A phenylalanine at the end of a helix, close to the C-terminus, marks the site considered here on phosphoheptose isomerase from Hydrogenophilus. Around it lie aliphatic side chains, a proline-containing loop and the tail of the chain. All structures and binding outcomes below are computational predictions, not experimental measurements.

Target sequence: MDLIEALSDRFAFQQSLYRETVDALAPPLAAAAEILAQTVLSGHRLWIVSGPGTHYLAAHFTERLWYGLERERPPFAAVHLPAATTPPHGQPLDVLAQPGDCVMILLGHEPSETIRAAMRTALEAGSPLIVIGHDPDEHIWSQLRGGDVPVALPELPPAQQDELLLFLLNALTETWEQLLFGELV

Starting minibinder, 66 residues: SKYRVVFYRKGGEKRLRVEVRPDSKLTDEDLRRIRYGIYAYIKHYGLAEESVEEALRKLEELEEER

Predicted structure:
């Protein structure tokens, strides 16, 4: 086995993945950035609910929203609610979220009952929803309303889903910053 | 982008300026975002008083030019 060749193949796979998904993922990501900009302009906050296997990525995303990605700028009002610590029959959202707040759901490596409960809570509250992840049976997507944003990831091994998610969250953060403050350069 | 809200340091002071492309036409939404940016920086950072006054004067000028 030539290790450099094996690594080169892995790089080539990643290039193909980005190329093959951009047309499907960039438009909903832009729509998400617009919703997030309106959320902040209206004085509301973003609630980030993470599913199994994505808690660290959600925490990282939240920290970048607070402290910045590349640009020195004021914190965005965001709160991370890891689903694994939330009871399946209730979500803190029903007592914490205000009308007009946005809810972002990271489905995780598999949808959980806690994630489905959080989604129901957001739908009942009328909160704008951004849902990011892969759902093998696609049931989650049919529940979304016309103003909500589905960011449907392709079926991938969990590690590759995590890499793609991190890229998308960073790209979203940068897009959101540019929408509010203009180009960095 | 039609505009930038630029944060910078000069002589130990934290400062802000708004740059607008000369040929751009700002919409109401652009002005809402500029206003948000200015006030968010004022709230979070201790900006030099003169810089705050300059940023707010610029905003007023832009709002009048629409």
């Amino acid at each position: 086995m030539d290790l450099i060749e094996a690594l080169s193949d892995r790089f080539a796979f990643q290039q193909s993945l980005y190329r093959e998904t951009v047309d499907a993922l960039a438009p909903p990501l832009a729509a998400a950035a617009e919703i997030l900009a309106q959320t902040v302009l209206s004085g509301h906050r973003l609630w980030i609910v993470s599913g199994p296997g994505t808690h660290y990525l959600a925490a990282h995303f939240t920290e970048r929203l607070w402290y910045g990605l590349e640009r020195e700028r004021p914190p965005f009002a965001a709160v991370h609610l890891p689903a694994a610590t939330t009871p399946p029959h209730g979500q803190p959202l029903d007592v914490l979220a205000q009308p007009g707040d946005c809810v972002m759901i990271l489905l995780g490596h598999e949808p959980s009952e806690t994630i489905r409960a959080a989604m129901r809570t957001a739908l009942e509250a009328g909160s704008p929803l951004i849902v990011i992840g892969h759902d093998p049976d696609e049931h989650i997507w049919s529940q979304l309303r016309g103003g909500d944003v589905p960011v449907a990831l392709p079926e991938l091994p969990p590690a590759q889903q995590d890499e793609l998610l991190l890229f998308l969250l960073n790209a979203l953060t940068e897009t959101w910053e540019q929408l509010l403050f203009g180009e960095l350069v | 982008s039609k505009y930038r809200v630029v944060f910078y340091r000069k002589g130990g002071e934290k400062r802000l300026r708004v740059e607008v492309r000369p040929d751009s036409k700002l919409t109401d939404e652009d002005l809402r975002r500029i206003r948000y940016g200015i006030y968010a920086y004022i709230k979070h950072y201790g900006l030099a008083e003169e810089s705050v006054e300059e940023a707010l004067r610029k905003l007023e000028e832009l709002e009048e030019e629409r």

The binder's first strand runs alongside that phenylalanine, target F181, and the tail that follows it. Its first helix covers target V40 and L41 and reaches the target loop around P74. Each design adds mutations to the reference, the best sequence so far, and is compared with it.

## Design 1: R33Q and Y36M

With R33Q and Y36M in the binder's helix, predicted binding is reduced. Glutamine loses the salt bridge from binder R33 to target E34. Methionine reaches only target L41, whereas tyrosine also covers V40, L180 and F181. Either loss could matter, and the pose shifts as well. The starting sequence remains the reference.

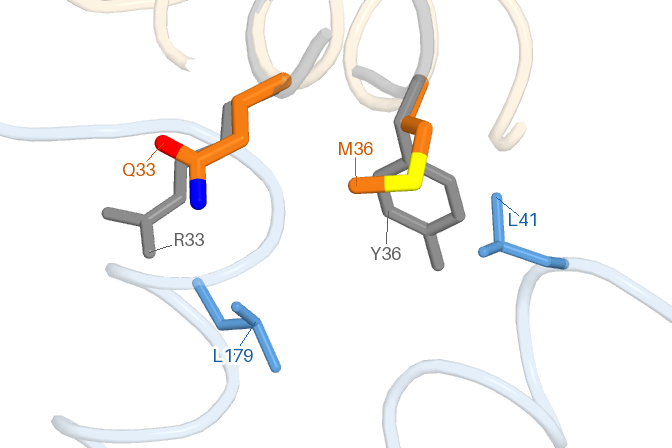
Y36M and R33Q near target L41 and L179, with the old binder laid onto the new pose, old side chains gray, new ones orange and target residues blue. The close-ups each come from a single predicted structure, whose polar contacts are dashed; the text counts only contacts that most of the models share.

## Design 2: E29K and Y36E

Combining E29K with Y36E ranks far worse. In the reference, these helix positions hydrogen-bond to target Q38 and cover the hydrophobic patch around target L41, respectively. The variant cannot be placed reliably, so its contacts are unknown, although burying a carboxylate against that patch would plausibly be costly.

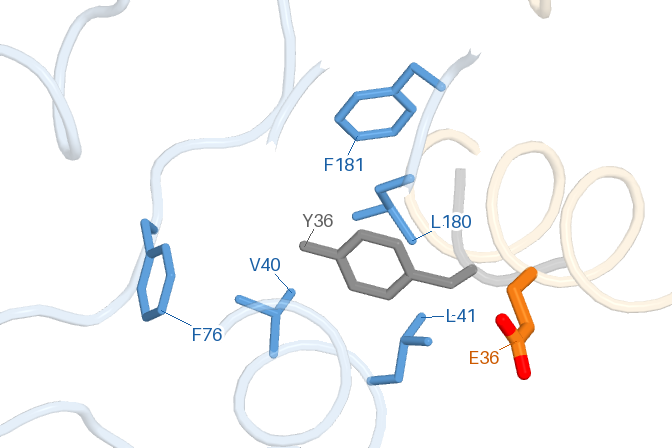
Y36E with target V40, L41, F76, L180 and F181.

## Design 3: E29Q and Y36S

E29Q and Y36S score far below the reference. Again no dependable binding geometry emerges. Serine is uncharged, so the loss of a large nonpolar surface at binder position 36 may explain both results, but the mutations at position 29 could also contribute.

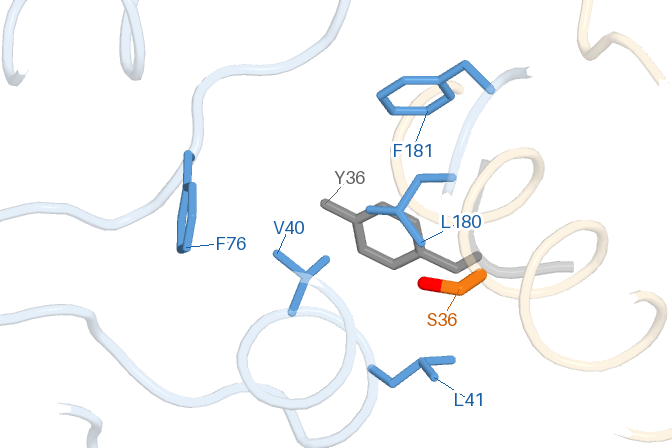
Y36S with target V40, L41, F76, L180 and F181.

## Design 4: R4K and R33Y

The predicted effect of R4K with R33Y is negative. Binder Y33 lies against target A37, L41, L179 and L180 and hydrogen-bonds to Q38, but gives up the salt bridge to E34. On the binder's strand, K4 pairs with target E183 while approaching the positive charge of target R71. The lost bridge or this repulsion may outweigh the gains.

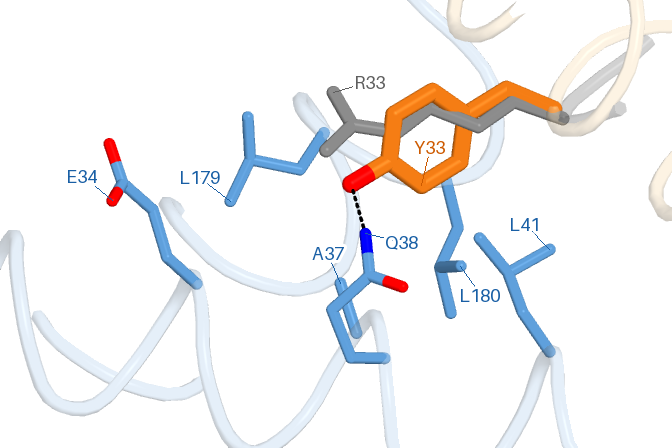
R33Y among target E34, A37, Q38, L41, L179 and L180.

## Design 5: Y3F and Y45R

Y3F together with Y45R sharply decreases predicted affinity. Without its hydroxyl, binder residue 3 loses hydrogen bonds to the backbone of target L179 and L180, though it still meets F181 and gains a backbone bond to E183. Binder loop residue Y45 rests along target E72, R73 and P74 and bonds to the R73 backbone, whereas arginine finds no stable partner. Neither mutation is kept.

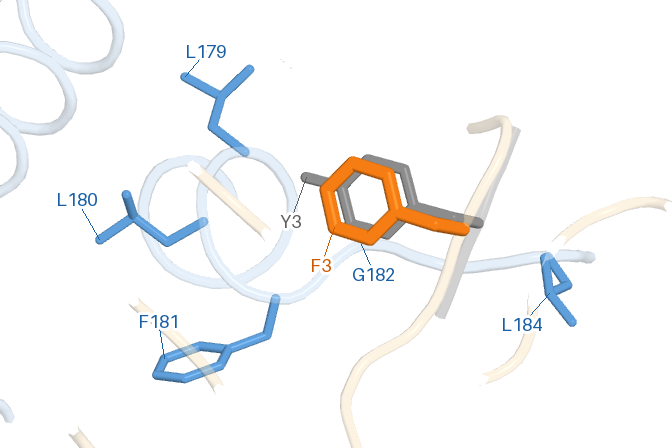
Y3F beside target L179, L180, F181, G182 and L184.

## Design 6: Y3W and F7V

With Y3W and F7V in the first strand, predicted binding is improved. Tryptophan also gives up the hydroxyl's hydrogen bonds, but its broader ring spans target L180, F181 and G182, and its backbone bonds to E183. Binder V7 retains contact with target E72. Elsewhere, binder S1 and V5 gain backbone hydrogen bonds and R4 gains a salt bridge to target E183, while binder R9 loses its bridge to E72. A better-seated strand is a plausible explanation, and both mutations enter the reference.

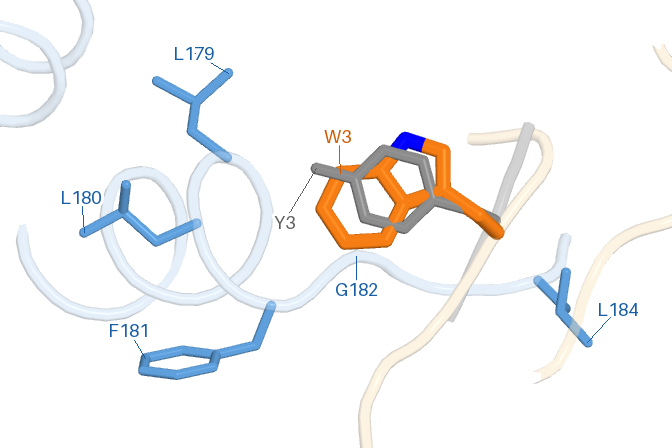
Y3W beside target L179, L180, F181, G182 and L184.

## Design 7: Y36A and A40L

The pair Y36A and A40L scores below the new reference. Alanine at binder position 36 only grazes target L41, and binder E29 and R32 lose their hydrogen bonds to target Q38. Leucine at position 40 extends from target P74 to V40 and F181, apparently without making up for the missing ring.

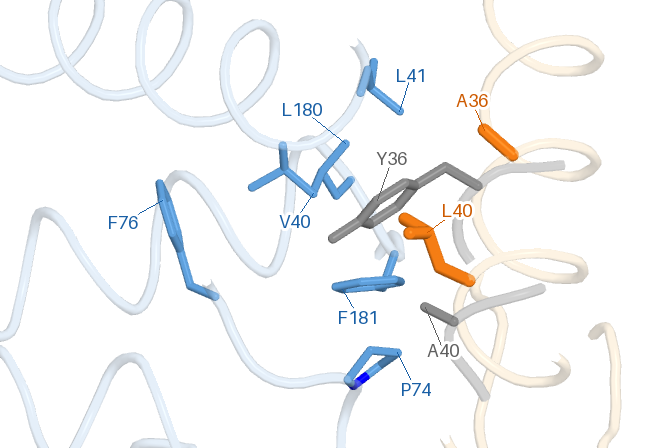
Y36A and A40L facing target V40, L41, P74, F76, L180 and F181.

## Design 8: R21L and G37A

Introducing R21L and G37A increases predicted affinity. In a binder loop, leucine exchanges arginine's hydrogen bond to the backbone of target V185 for nonpolar contact with L184. In the helix, alanine sets a methyl group against target F181, which glycine scarcely reaches, although binder Y36 loses contact with that ring. Alanine also generally favors helices more than glycine does. Either mutation may be responsible, and both are carried forward.

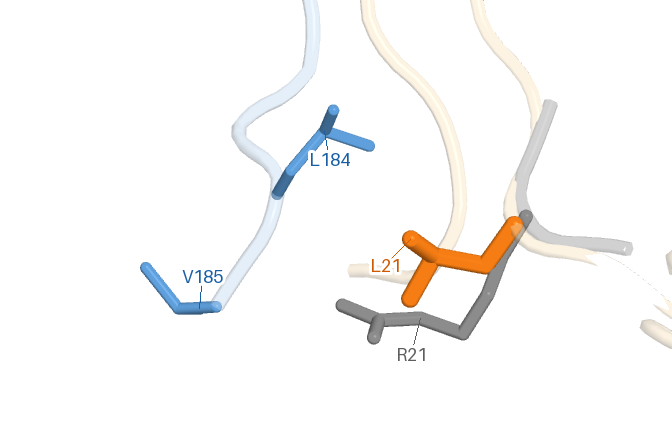
R21L near target L184 and V185.

## Design 9: S1R and Y36M

S1R with Y36M has a strongly negative predicted effect. Binder S1 hydrogen-bonds to the backbone of target E183 and V185, whereas arginine merely leans on E183. Methionine again touches only target L41, and binder W3 loses contact with target L180. The binder's hold on both the tail and the hydrophobic patch appears to loosen.

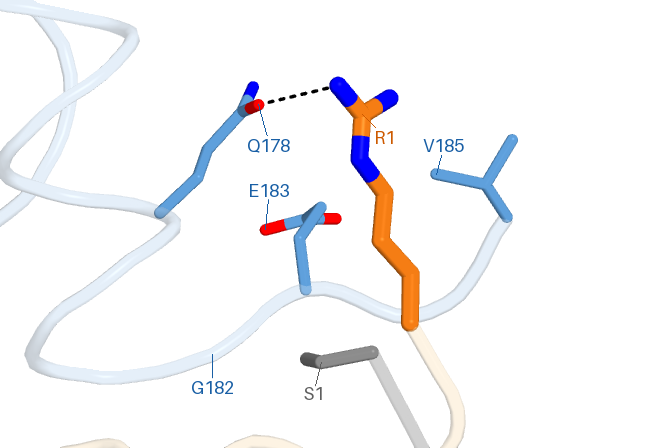
S1R near target Q178, G182, E183 and V185.

## Design 10: R4E and Y45K

A design carrying R4E and Y45K ranks worse. Glutamate stays against the target's tail, trading the salt bridge with E183 for a hydrogen bond to the L184 backbone. Lysine, like arginine before it, maintains none of binder Y45's contacts with the target loop. This suggests a role for the tyrosine, although a negative charge near target E183 may also hurt.

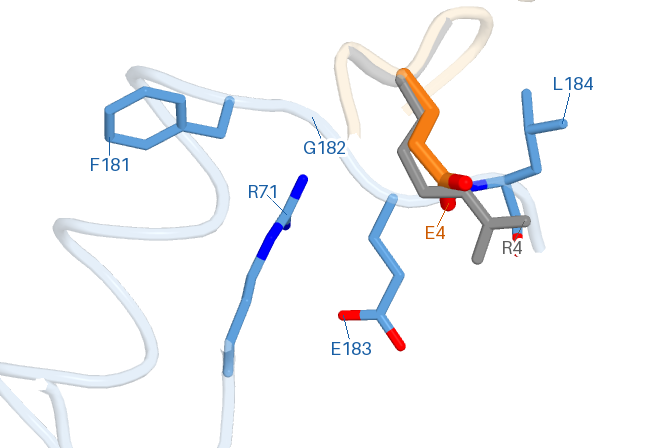
R4E with target R71, F181, G182, E183 and L184.

## Design 11: K2G and A40Q

K2G and A40Q leave predicted binding essentially unchanged. Binder position 2 only brushes target E183 and L184 with or without a side chain, and glutamine at position 40 meets target P74 as alanine does. The reference is retained.

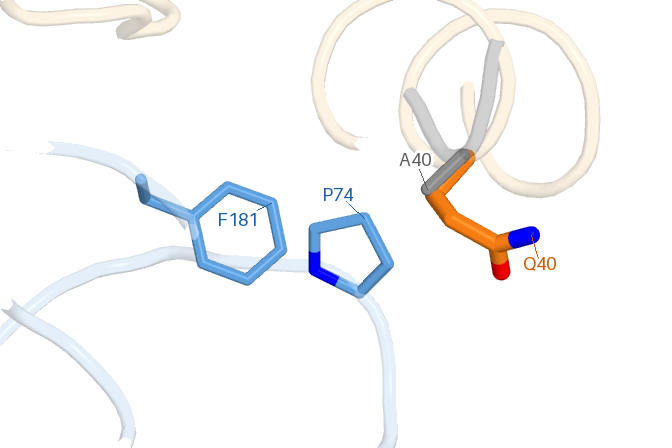
A40Q near target P74 and F181.

## Design 12: R4Q and Y36W

R4Q plus Y36W scores about level with the reference. Tryptophan preserves the tyrosine's contacts, adds target F76 and F181, and hydrogen-bonds to the backbone of V40. Glutamine replaces the salt bridge to target E183 with a bond to the L184 backbone, while binder S1 and R33 lose contacts with target V185 and L179, respectively. Gains and losses may cancel, or each may be small. Neither mutation is adopted.

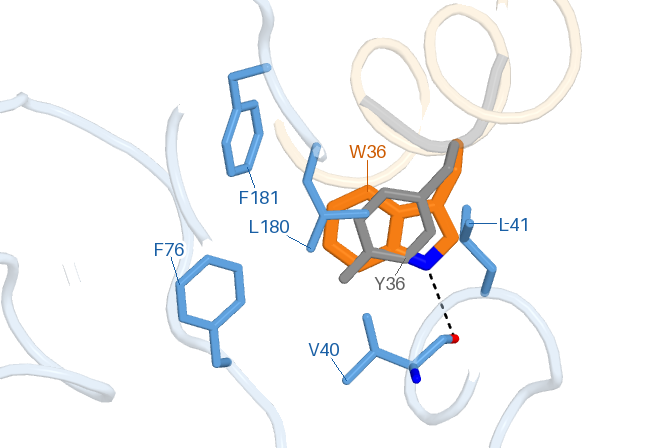
Y36W with target V40, L41, F76, L180 and F181.

## Design 13: L21F and A40P

After L21F and A40P, predicted binding is greatly reduced. The reference residues contact target L184 and P74, respectively, but the variant's placement is too uncertain for its contacts to explain the result. Proline lacks the amide hydrogen needed within a helix and is the likelier cause, though phenylalanine cannot be excluded.

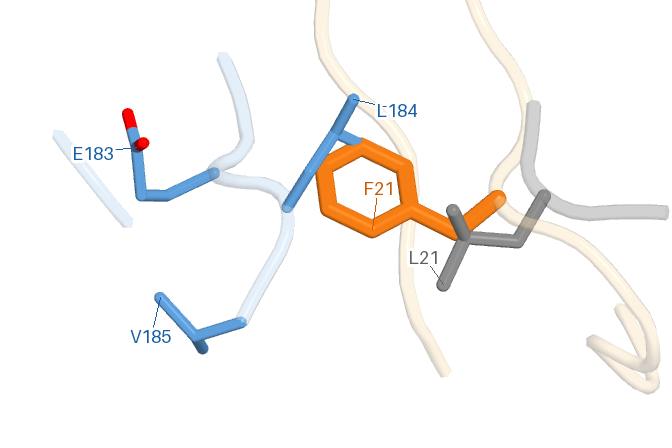
L21F near target E183, L184 and V185, with the variant laid onto the earlier design's pose.

## Design 14: R4Q and Y39N

For R4Q with Y39N, the predicted effect is roughly neutral. Binder helix position 39 has no persistent target contact in either form. Glutamine again bonds to the backbone of target L184, suggesting that the salt bridge from binder R4 is dispensable. The reference stands.

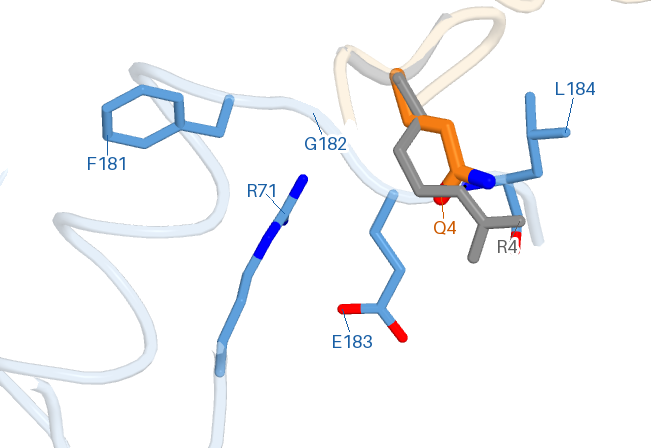
R4Q with target R71, F181, G182, E183 and L184.

## Design 15: Y36W and A48K

Pairing Y36W with A48K ranks about the same. Binder loop position 48 does not engage the target before or after. Tryptophan again reaches target F181 and bonds to the V40 backbone, so it seems an acceptable substitute for tyrosine, with no evident advantage. Neither mutation is kept.

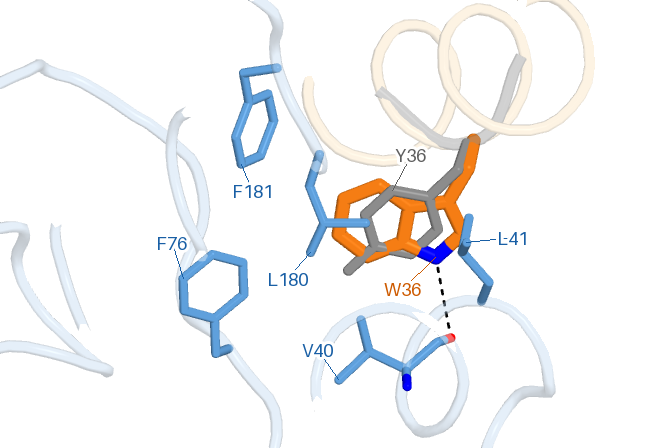
Y36W facing target V40, L41, F76, L180 and F181.

## Design 16: K14R and A40K

With K14R and A40K, predicted affinity holds about steady. Arginine on the binder's second strand preserves lysine's salt bridge to target E72, and binder K40 still meets target P74. The main interactions appear conserved, and the reference is unchanged.

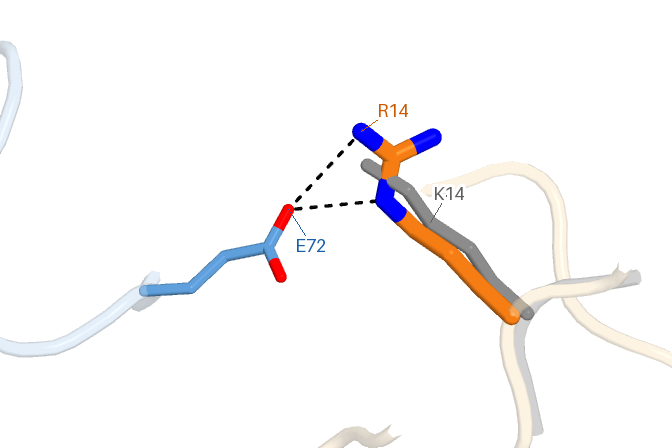
K14R beside target E72.

## The final design and the needs of the site

Design 8 is the best overall. It carries Y3W, F7V, R21L and G37A, ranks better than the start and has a confidently predicted interface.

Final sequence: SKWRVVVYRKGGEKRLRVEVLPDSKLTDEDLRRIRYAIYAYIKHYGLAEESVEEALRKLEELEEER

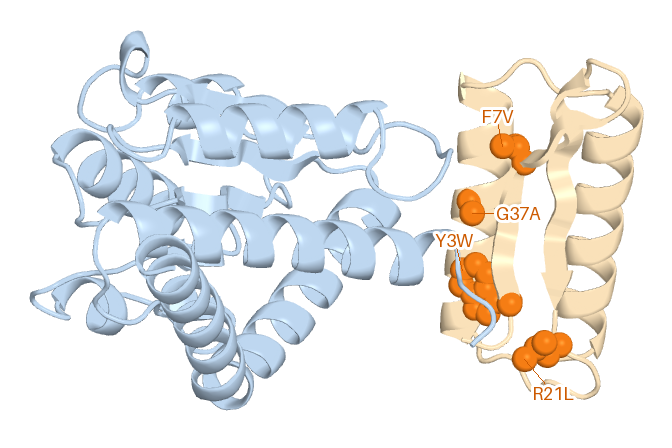
The final complex, with the target pale blue, the binder pale orange and side chains that differ from the start as orange spheres.

Because mutations come in pairs, individual preferences remain inferences. The predictions favor a binder whose S1, W3 and V5 form backbone hydrogen bonds along the target's C-terminal segment. They also favor nonpolar contact there, with binder W3 and A37 against target F181 and binder L21 against target L184.

On the binder's helix, they favor a large aromatic residue at position 36, tyrosine or tryptophan, over target V40, L41 and L180, with binder R33 pairing with target E34 nearby. Binder Y41, H44 and Y45 cover the target loop around P74, although only Y45 is varied here. Binder position 4 accepts glutamine, position 14 accepts lysine or arginine, and position 40 accepts alanine, glutamine or lysine.

The predictions disfavor small, acidic or methionine side chains at binder position 36, flexible basic residues in place of Y45, and loss of the R33 salt bridge. More tentatively, they argue against arginine at position 1 and proline within the helix.